The target is a DUF4926 domain-containing protein from Desulfoluna, possibly just one domain of it.

Target sequence: MGCIERYFKLRRGDIVFVKYTFEALDNLLVVTTVNRDRDIIVLRIAPGCEDEVERVLESFEGTVCLEEIEAPDFHESR

Starting nanobody, numbered sequentially along the chain: EVQLVESGGGLVQPGGSLRLSCAASGRTSSILLYGWFRQAPGQEREFVALIDARSGSADYSDSAKGRFTISRDNAKNTVYLQMNSLKPEDTGVYFCAAFTGRGPTPYYWGQGTQVTVSS

Predicted complex (target, then binder):
């Protein structure tokens, strides 16, 4: 089973805070900015870590607005 | 578990400087990150600066870069925000935050200290 991917839209100014927060939790996930506007991130969550990640996401309530979205289309036709 | 007390806020003229302090107590060895946030009346709380408690690596919001510096005193469990070249837009309540990563409350917050930049 591969990693779980969850996508979020947020203010660009909050990405640094969110990234440092999750990176401080060694081996739980990888945070990647997924578009040129840098307002969408993906959390690639290690299997078995879903509940801990959810607890951290809930802790952002009132501080950082995270809107969960469906995986965006990254393919660009030439 | 973790208590945070901010101090050092006050009234300062544009162009002036302030140094905020955040004293951490309790289970401070569990702290992974410290951060500073600010909130003006009627606005959302805004990220300002953070520092990794283990490595000392720091990063800043765009509005803080080049003017503010976050630092930590290794001996005192105290984090500082040096604020230079202050502008009226910097006015607000400044909150210290500590991220522990564990338990039902991964983040702890102080009560805040008021910073007012006005002539």

All structures and binding effects here are model predictions, not experimental findings.

The first design swaps the nanobody's leucine 50 to phenylalanine and arginine 54 to threonine, both in CDR2. Leu50 rests against the target's Val16, Phe17 and Tyr20, while Arg54 has no stable contact. With these swaps, predicted binding weakens, and the starting sequence remains the incumbent. The model cannot place the variant reliably. A rigid ring may crowd the patch that leucine fits, though the swaps are not separated.

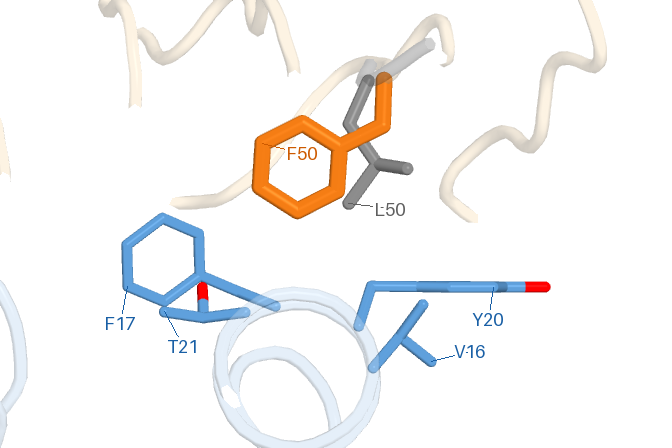
Leucine 50 to phenylalanine near target Val16, Phe17, Tyr20 and Thr21, with the old side chain gray, the new one orange and target residues blue. Only one of the repeated predictions is pictured each time, with dashes for its possible hydrogen bonds; the text follows the consensus of the predictions, so the two can differ.

Next come leucine 33 to glutamine in CDR1 and glycine 103 to leucine in CDR3. Leu33 contacts the target's Tyr20 and Ala24, and Gly103 grazes its Arg55. Introduced into the binder, the pair gives a predicted affinity that is badly compromised. No trustworthy complex emerges. Glutamine may sit poorly against a nonpolar surface, or the loop may need glycine's flexibility.

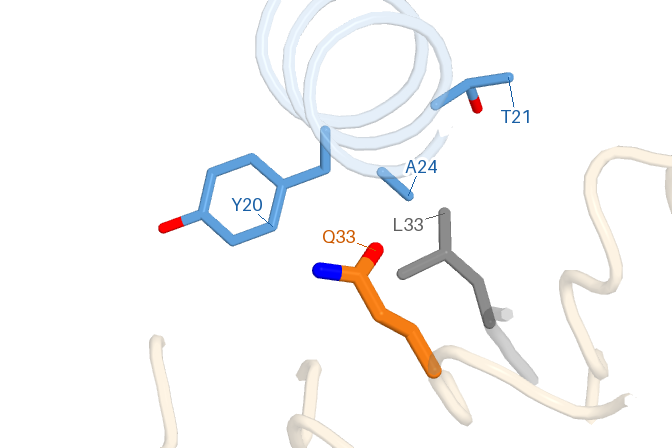
Leucine 33 to glutamine, with target Tyr20, Thr21 and Ala24.

The third design changes leucine 50 to threonine and phenylalanine 99 to proline. Leu50 covers the target's Val16, Phe17 and Tyr20, and Phe99, in CDR3, lies against its Thr21, Ala24, Leu25 and Val56. As for this pair, the binder ends up binding worse in the model. Its placement is uncertain, but both swaps shrink a hydrophobic side chain at the interface, which is a plausible cause.

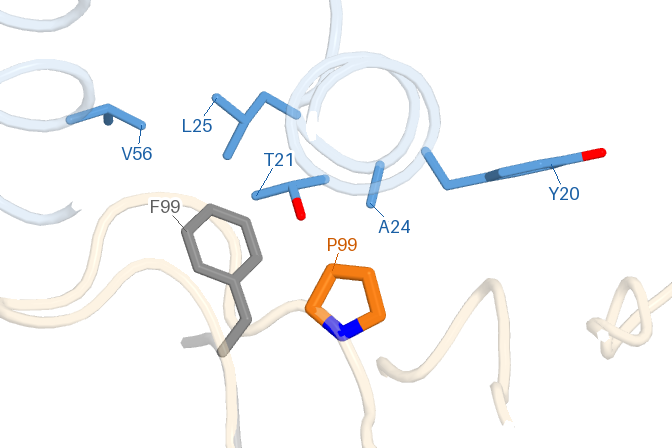
Phenylalanine 99 to proline, with target Thr21, Ala24, Leu25 and Val56.

The fourth design combines arginine 54 to tyrosine, proline 106 to tyrosine and tyrosine 107 to phenylalanine. Arg54 has no lasting contact. In CDR3, Pro106 touches the target's Val56 and Ser59, while Tyr107 meets its Phe17 and Phe60 and both touches and hydrogen-bonds to Thr21. With these swaps, predicted binding improves, and this becomes the incumbent.

Tyr106 keeps proline's partners and also reaches the target's Arg55. Phe107 gives up the hydrogen bond but adds target Ser59, and Tyr54 stays unengaged. Elsewhere, the binder's Leu33 gains Thr21, its Asp59 hydrogen-bonds to Tyr20, and its Phe99 loses Ala24. Broader coverage of the target's helix by CDR3 may explain the gain, though no single swap can take the credit.

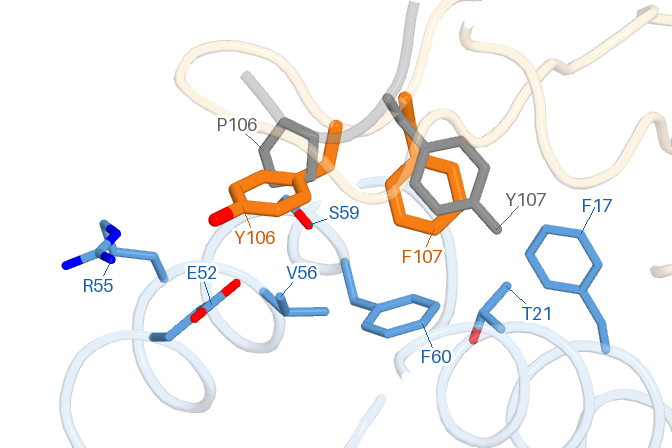
Tyrosine 107 to phenylalanine and proline 106 to tyrosine, with target Phe17, Thr21, Arg55, Val56, Ser59 and Phe60.

Serine 57 to histidine alters a CDR2 position with no consistent target contact. Introduced into the binder, it gives a predicted affinity that is essentially conserved, so the incumbent stays. His57 does touch the target's Tyr20 and hydrogen-bond to it. A bond at an exposed edge may simply replace one to water, earning little.

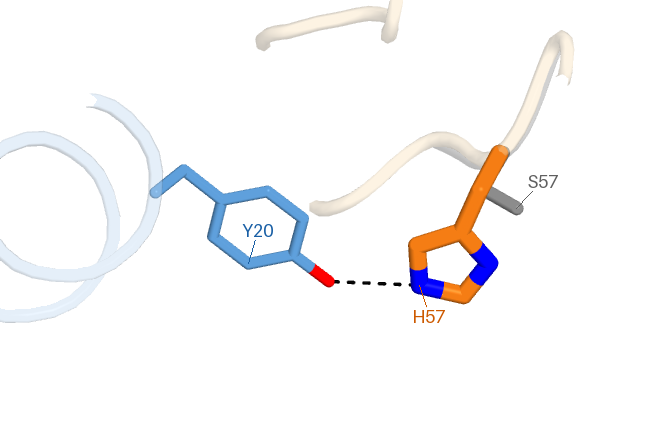
Serine 57 to histidine, with target Tyr20.

The sixth design pairs leucine 50 to methionine with phenylalanine 107 to glutamine. Leu50 sits on the target's Val16, Phe17 and Tyr20, and Phe107 on its Phe17, Thr21, Ser59 and Phe60. As for these swaps, the binder is predicted to end up binding far worse. The model settles on no dependable arrangement. Putting a polar amide against the target's phenylalanines looks costly, although the floppier methionine could contribute.

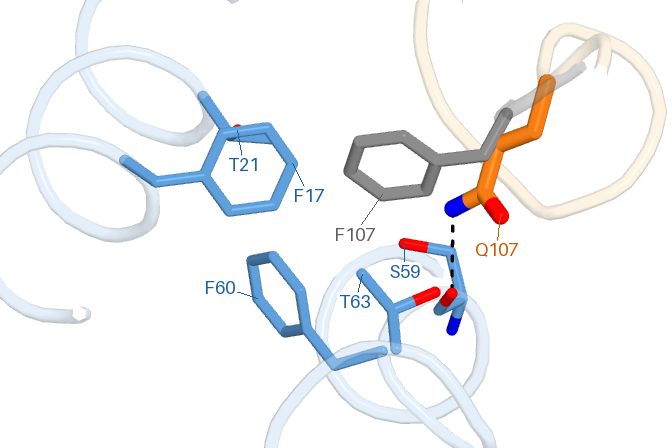
Phenylalanine 107 to glutamine, with target Phe17, Thr21, Ser59 and Phe60.

Another design tries glycine 101 to alanine and phenylalanine 107 to isoleucine. Gly101, in CDR3, only brushes the target's Leu25, while Phe107 spans its Phe17, Thr21, Ser59 and Phe60. With this pair, modelled binding weakens. Ala101 still just skims Leu25, and Ile107 retains only Phe17. Isoleucine branches close to the backbone and may be the wrong shape to reach Phe60, though alanine could also strain the loop.

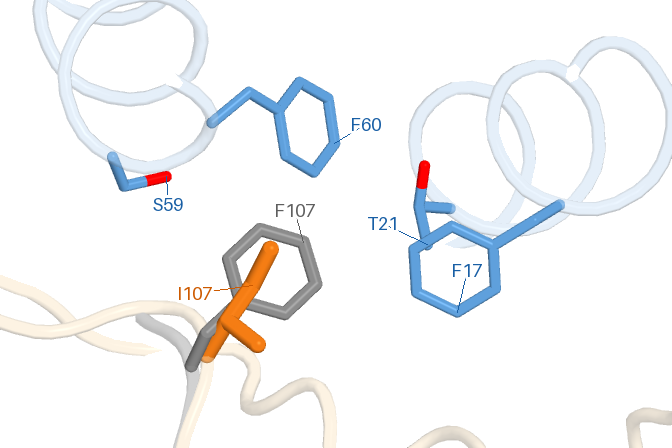
Phenylalanine 107 to isoleucine, with target Phe17, Thr21, Ser59 and Phe60.

The eighth design changes only phenylalanine 107 to leucine, replacing the same ring and its contacts. Introduced into the binder, the swap gives a predicted affinity that is improved, making this the incumbent. Leu107 holds both Phe17 and Phe60 on the target. The binder's framework Phe37 gains target Val64, while its Tyr106 loses a contact with target Ser59. Leucine branches farther out than isoleucine and is less bulky than phenylalanine, so it may bridge the target's rings while letting the surfaces settle better.

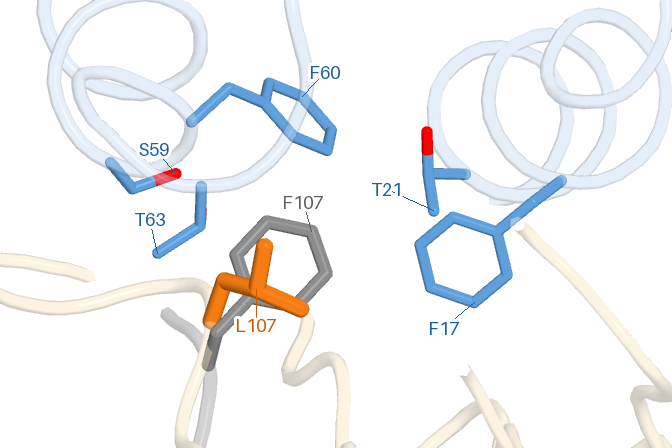
Phenylalanine 107 to leucine, with target Phe17, Thr21, Ser59 and Phe60.

Now glycine 35 to asparagine joins phenylalanine 99 to proline. Gly35, in CDR1, lightly touches the target's Phe17, and Phe99 contacts its Thr21, Leu25 and Val56. As for this combination, the binder ends up binding much worse in the prediction.

Asn35 presses against Phe17, while Pro99 keeps Thr21 and reaches Phe60 but abandons Leu25 and Val56. Some contacts form elsewhere, yet the binder's Leu50 loses Phe17, its Phe37 loses Val64, and its Phe47 loses a backbone hydrogen bond to Asp14. A polar group wedged beside Phe17 and the missing ring at 99 could each disturb the fit.

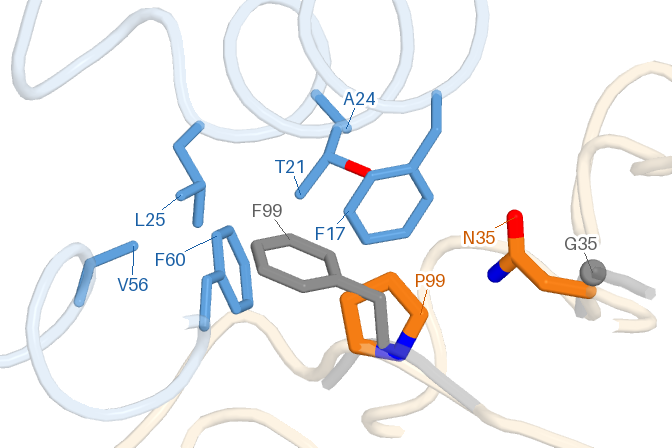
Phenylalanine 99 to proline and glycine 35 to asparagine, with target Phe17, Thr21, Leu25, Val56 and Phe60.

The tenth design makes two CDR2 swaps, serine 57 to histidine and alanine 58 to threonine. Neither old residue reliably touches the target. With both, predicted binding holds steady, and the incumbent is kept. Neither new residue engages either, so the earlier bond from His57 to target Tyr20 does not recur. These positions appear peripheral.

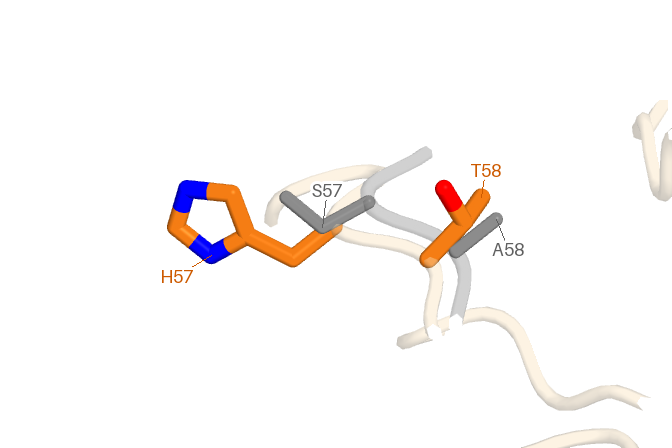
Serine 57 to histidine and alanine 58 to threonine, with no target residue near enough to draw.

Next are leucine 32 to aspartate, phenylalanine 99 to tryptophan and leucine 107 to asparagine. Leu32, in CDR1, touches the target's Ala24, Phe99 its Thr21, Leu25 and Val56, and Leu107 its Phe17 and Phe60. Introduced into the binder, the trio gives a computed affinity that is severely compromised. The binding geometry is unresolved. Polar replacements for the leucines and a possibly oversized ring are all reasonable suspects.

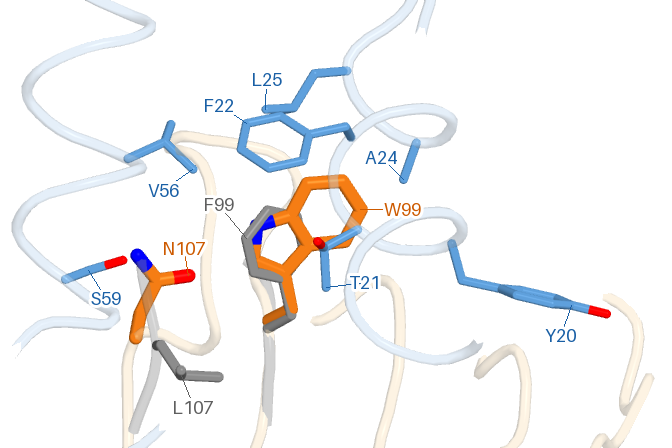
Phenylalanine 99 to tryptophan and leucine 107 to asparagine, overlaid on the earlier design's pose, with target Thr21, Leu25, Val56 and Ser59.

Phenylalanine 99 to tyrosine adds just a hydroxyl to the ring that meets the target's Thr21, Leu25 and Val56. As for this swap, the binder ends up with worse predicted binding. Tyr99 still touches Thr21 and hydrogen-bonds to its backbone, but loses Leu25 and Val56. Accommodating the hydroxyl probably pulls the ring away from its hydrophobic partners, and the new bond does not repay that.

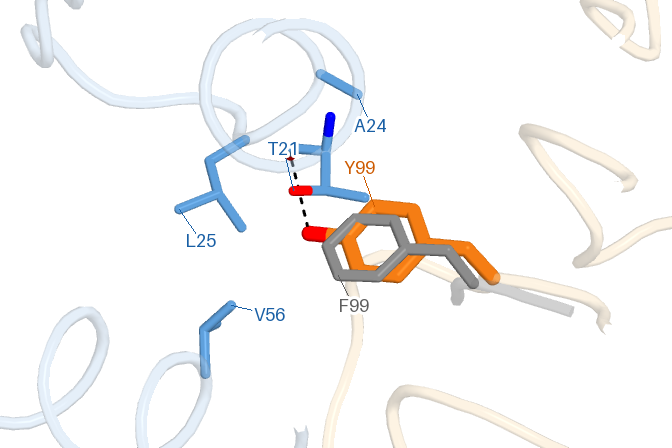
Phenylalanine 99 to tyrosine, with target Thr21, Ala24, Leu25 and Val56.

The thirteenth design swaps leucine 33 to valine and arginine 102 to serine. Leu33 lies against the target's Tyr20 and Thr21, while Arg102, in CDR3, has no persistent partner. With these swaps, computed binding improves, and both carry forward in the new incumbent.

Val33 keeps the same partners, and Ser102 remains free. The binder's Asp52 takes over from its Asp59 in touching and hydrogen-bonding to target Tyr20, and its Phe99 gains target Phe60. The smaller valine may allow a closer fit, but removing the arginine could matter too.

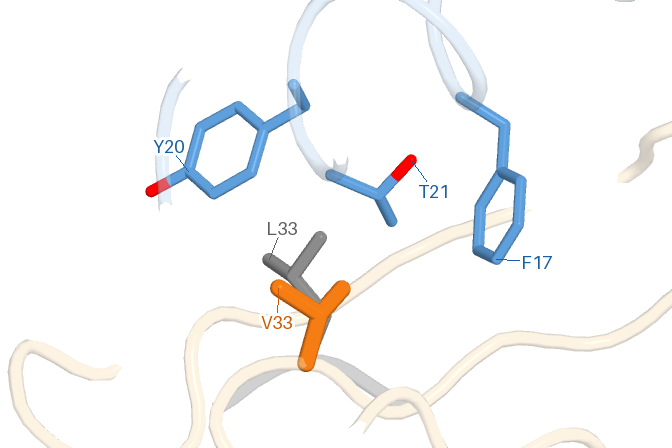
Leucine 33 to valine, with target Phe17, Tyr20 and Thr21.

Tyrosine 106 to phenylalanine removes only a hydroxyl. In the incumbent, Tyr106 touches the target's Leu25, Glu52, Arg55 and Val56, hydrogen-bonds to Glu52, and makes a backbone hydrogen bond with target Ser59. Introduced into the binder, the swap gives a predicted affinity that is sharply compromised.

Phe106 keeps Arg55, Val56 and the Ser59 bond, but loses Glu52 and Leu25. The binder's Phe47 also loses a contact with target Asp14, and new polar links from its Glu44 and Arg45 to target Arg11 do not compensate. The hydroxyl's bond to Glu52 likely anchors the whole ring.

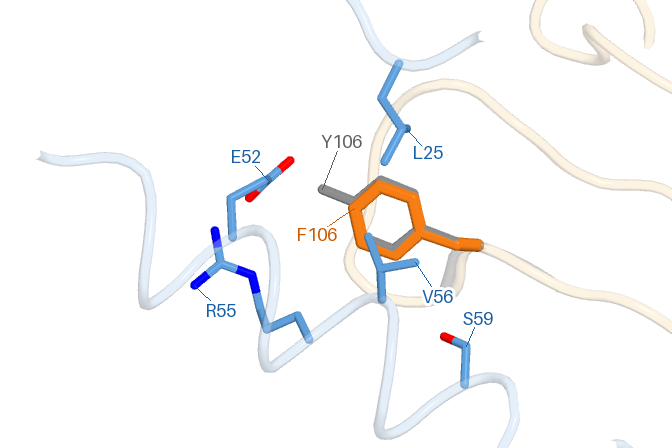
Tyrosine 106 to phenylalanine, with target Leu25, Glu52, Arg55, Val56 and Ser59.

Another design combines leucine 50 to valine, aspartate 59 to tryptophan and phenylalanine 99 to glutamate. Leu50 contacts the target's Val16, Phe17 and Tyr20, Asp59 its Val16, and Phe99 its Thr21, Leu25, Val56 and Phe60. As for this set, the binder is expected to end up binding far worse. The model finds no convincing way to seat it. Burying a charge at 99 is an obvious liability, though the shorter valine and bulky tryptophan may share the blame.

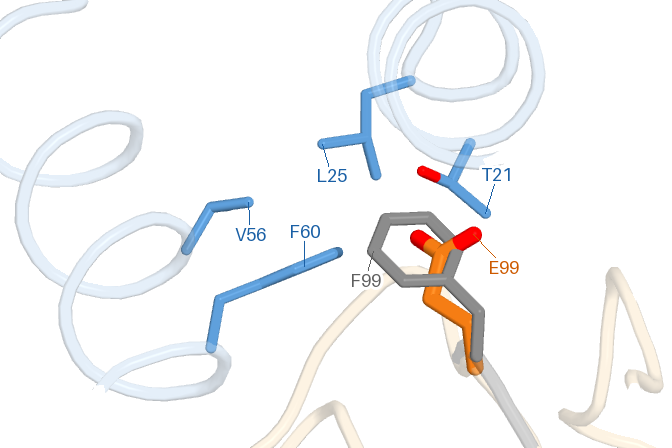
Phenylalanine 99 to glutamate, overlaid on the earlier design's pose, with target Thr21, Leu25, Val56 and Phe60.

Tyrosine 106 to glutamate replaces the residue that touches the target's Leu25, Arg55 and Val56 and bonds to its Glu52 and Ser59. With this swap, predicted binding weakens greatly. No reliable structure results. Glutamate could in principle pair with Arg55, but it lacks the ring and would bring a negative charge toward Glu52, which probably outweighs any such attraction.

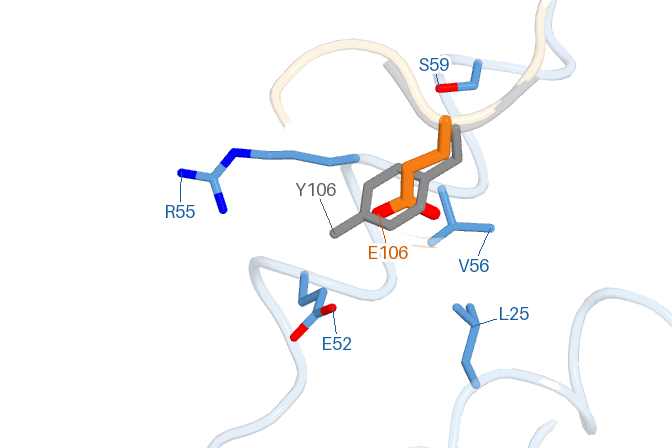
Tyrosine 106 to glutamate, overlaid on the earlier design's pose, with target Leu25, Glu52, Arg55, Val56 and Ser59.

The best overall is the thirteenth design, predicted to bind far better than the start, with a confidently modelled interface. It carries leucine 33 to valine, arginine 54 to tyrosine, arginine 102 to serine, proline 106 to tyrosine and tyrosine 107 to leucine.

Its sequence: EVQLVESGGGLVQPGGSLRLSCAASGRTSSILVYGWFRQAPGQEREFVALIDAYSGSADYSDSAKGRFTISRDNAKNTVYLQMNSLKPEDTGVYFCAAFTGSGPTYLYWGQGTQVTVSS

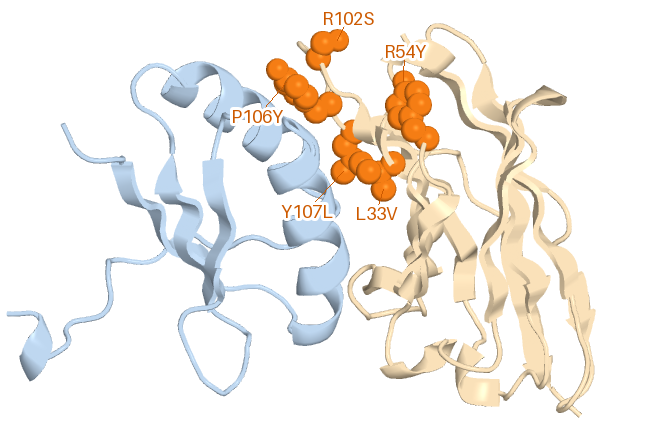
The whole final complex, with the target pale blue, the binder pale orange and side chains that differ from the start as orange spheres.

The predictions favor hydrophobic coverage of the target's helices, with a few well-placed polar anchors. In CDR3, that means phenylalanine at 99 against Leu25, Val56 and Phe60, leucine at 107 against Phe17 and Phe60, and tyrosine at 106, whose hydroxyl reaches Glu52. Single swaps support each of these choices.

The target's Val16, Phe17, Tyr20 and Thr21 suit modest aliphatic side chains, here Leu50 and Val33, with the binder's Asp52 bonding to Tyr20. Every design replacing Leu50 fares worse, though always alongside other swaps. The framework also contributes: Phe37 and Phe47 cover target Phe17, Trp109 meets target Thr63 and Val64, and Glu46 forms a salt bridge with target Arg11.

The predictions discourage polar or charged residues in the hydrophobic center, adding a hydroxyl at binder position 99, and removing the one at 106. The swaps tried at binder positions 57 and 58 offer little, and a new hydrogen bond is a poor trade if it costs hydrophobic contact.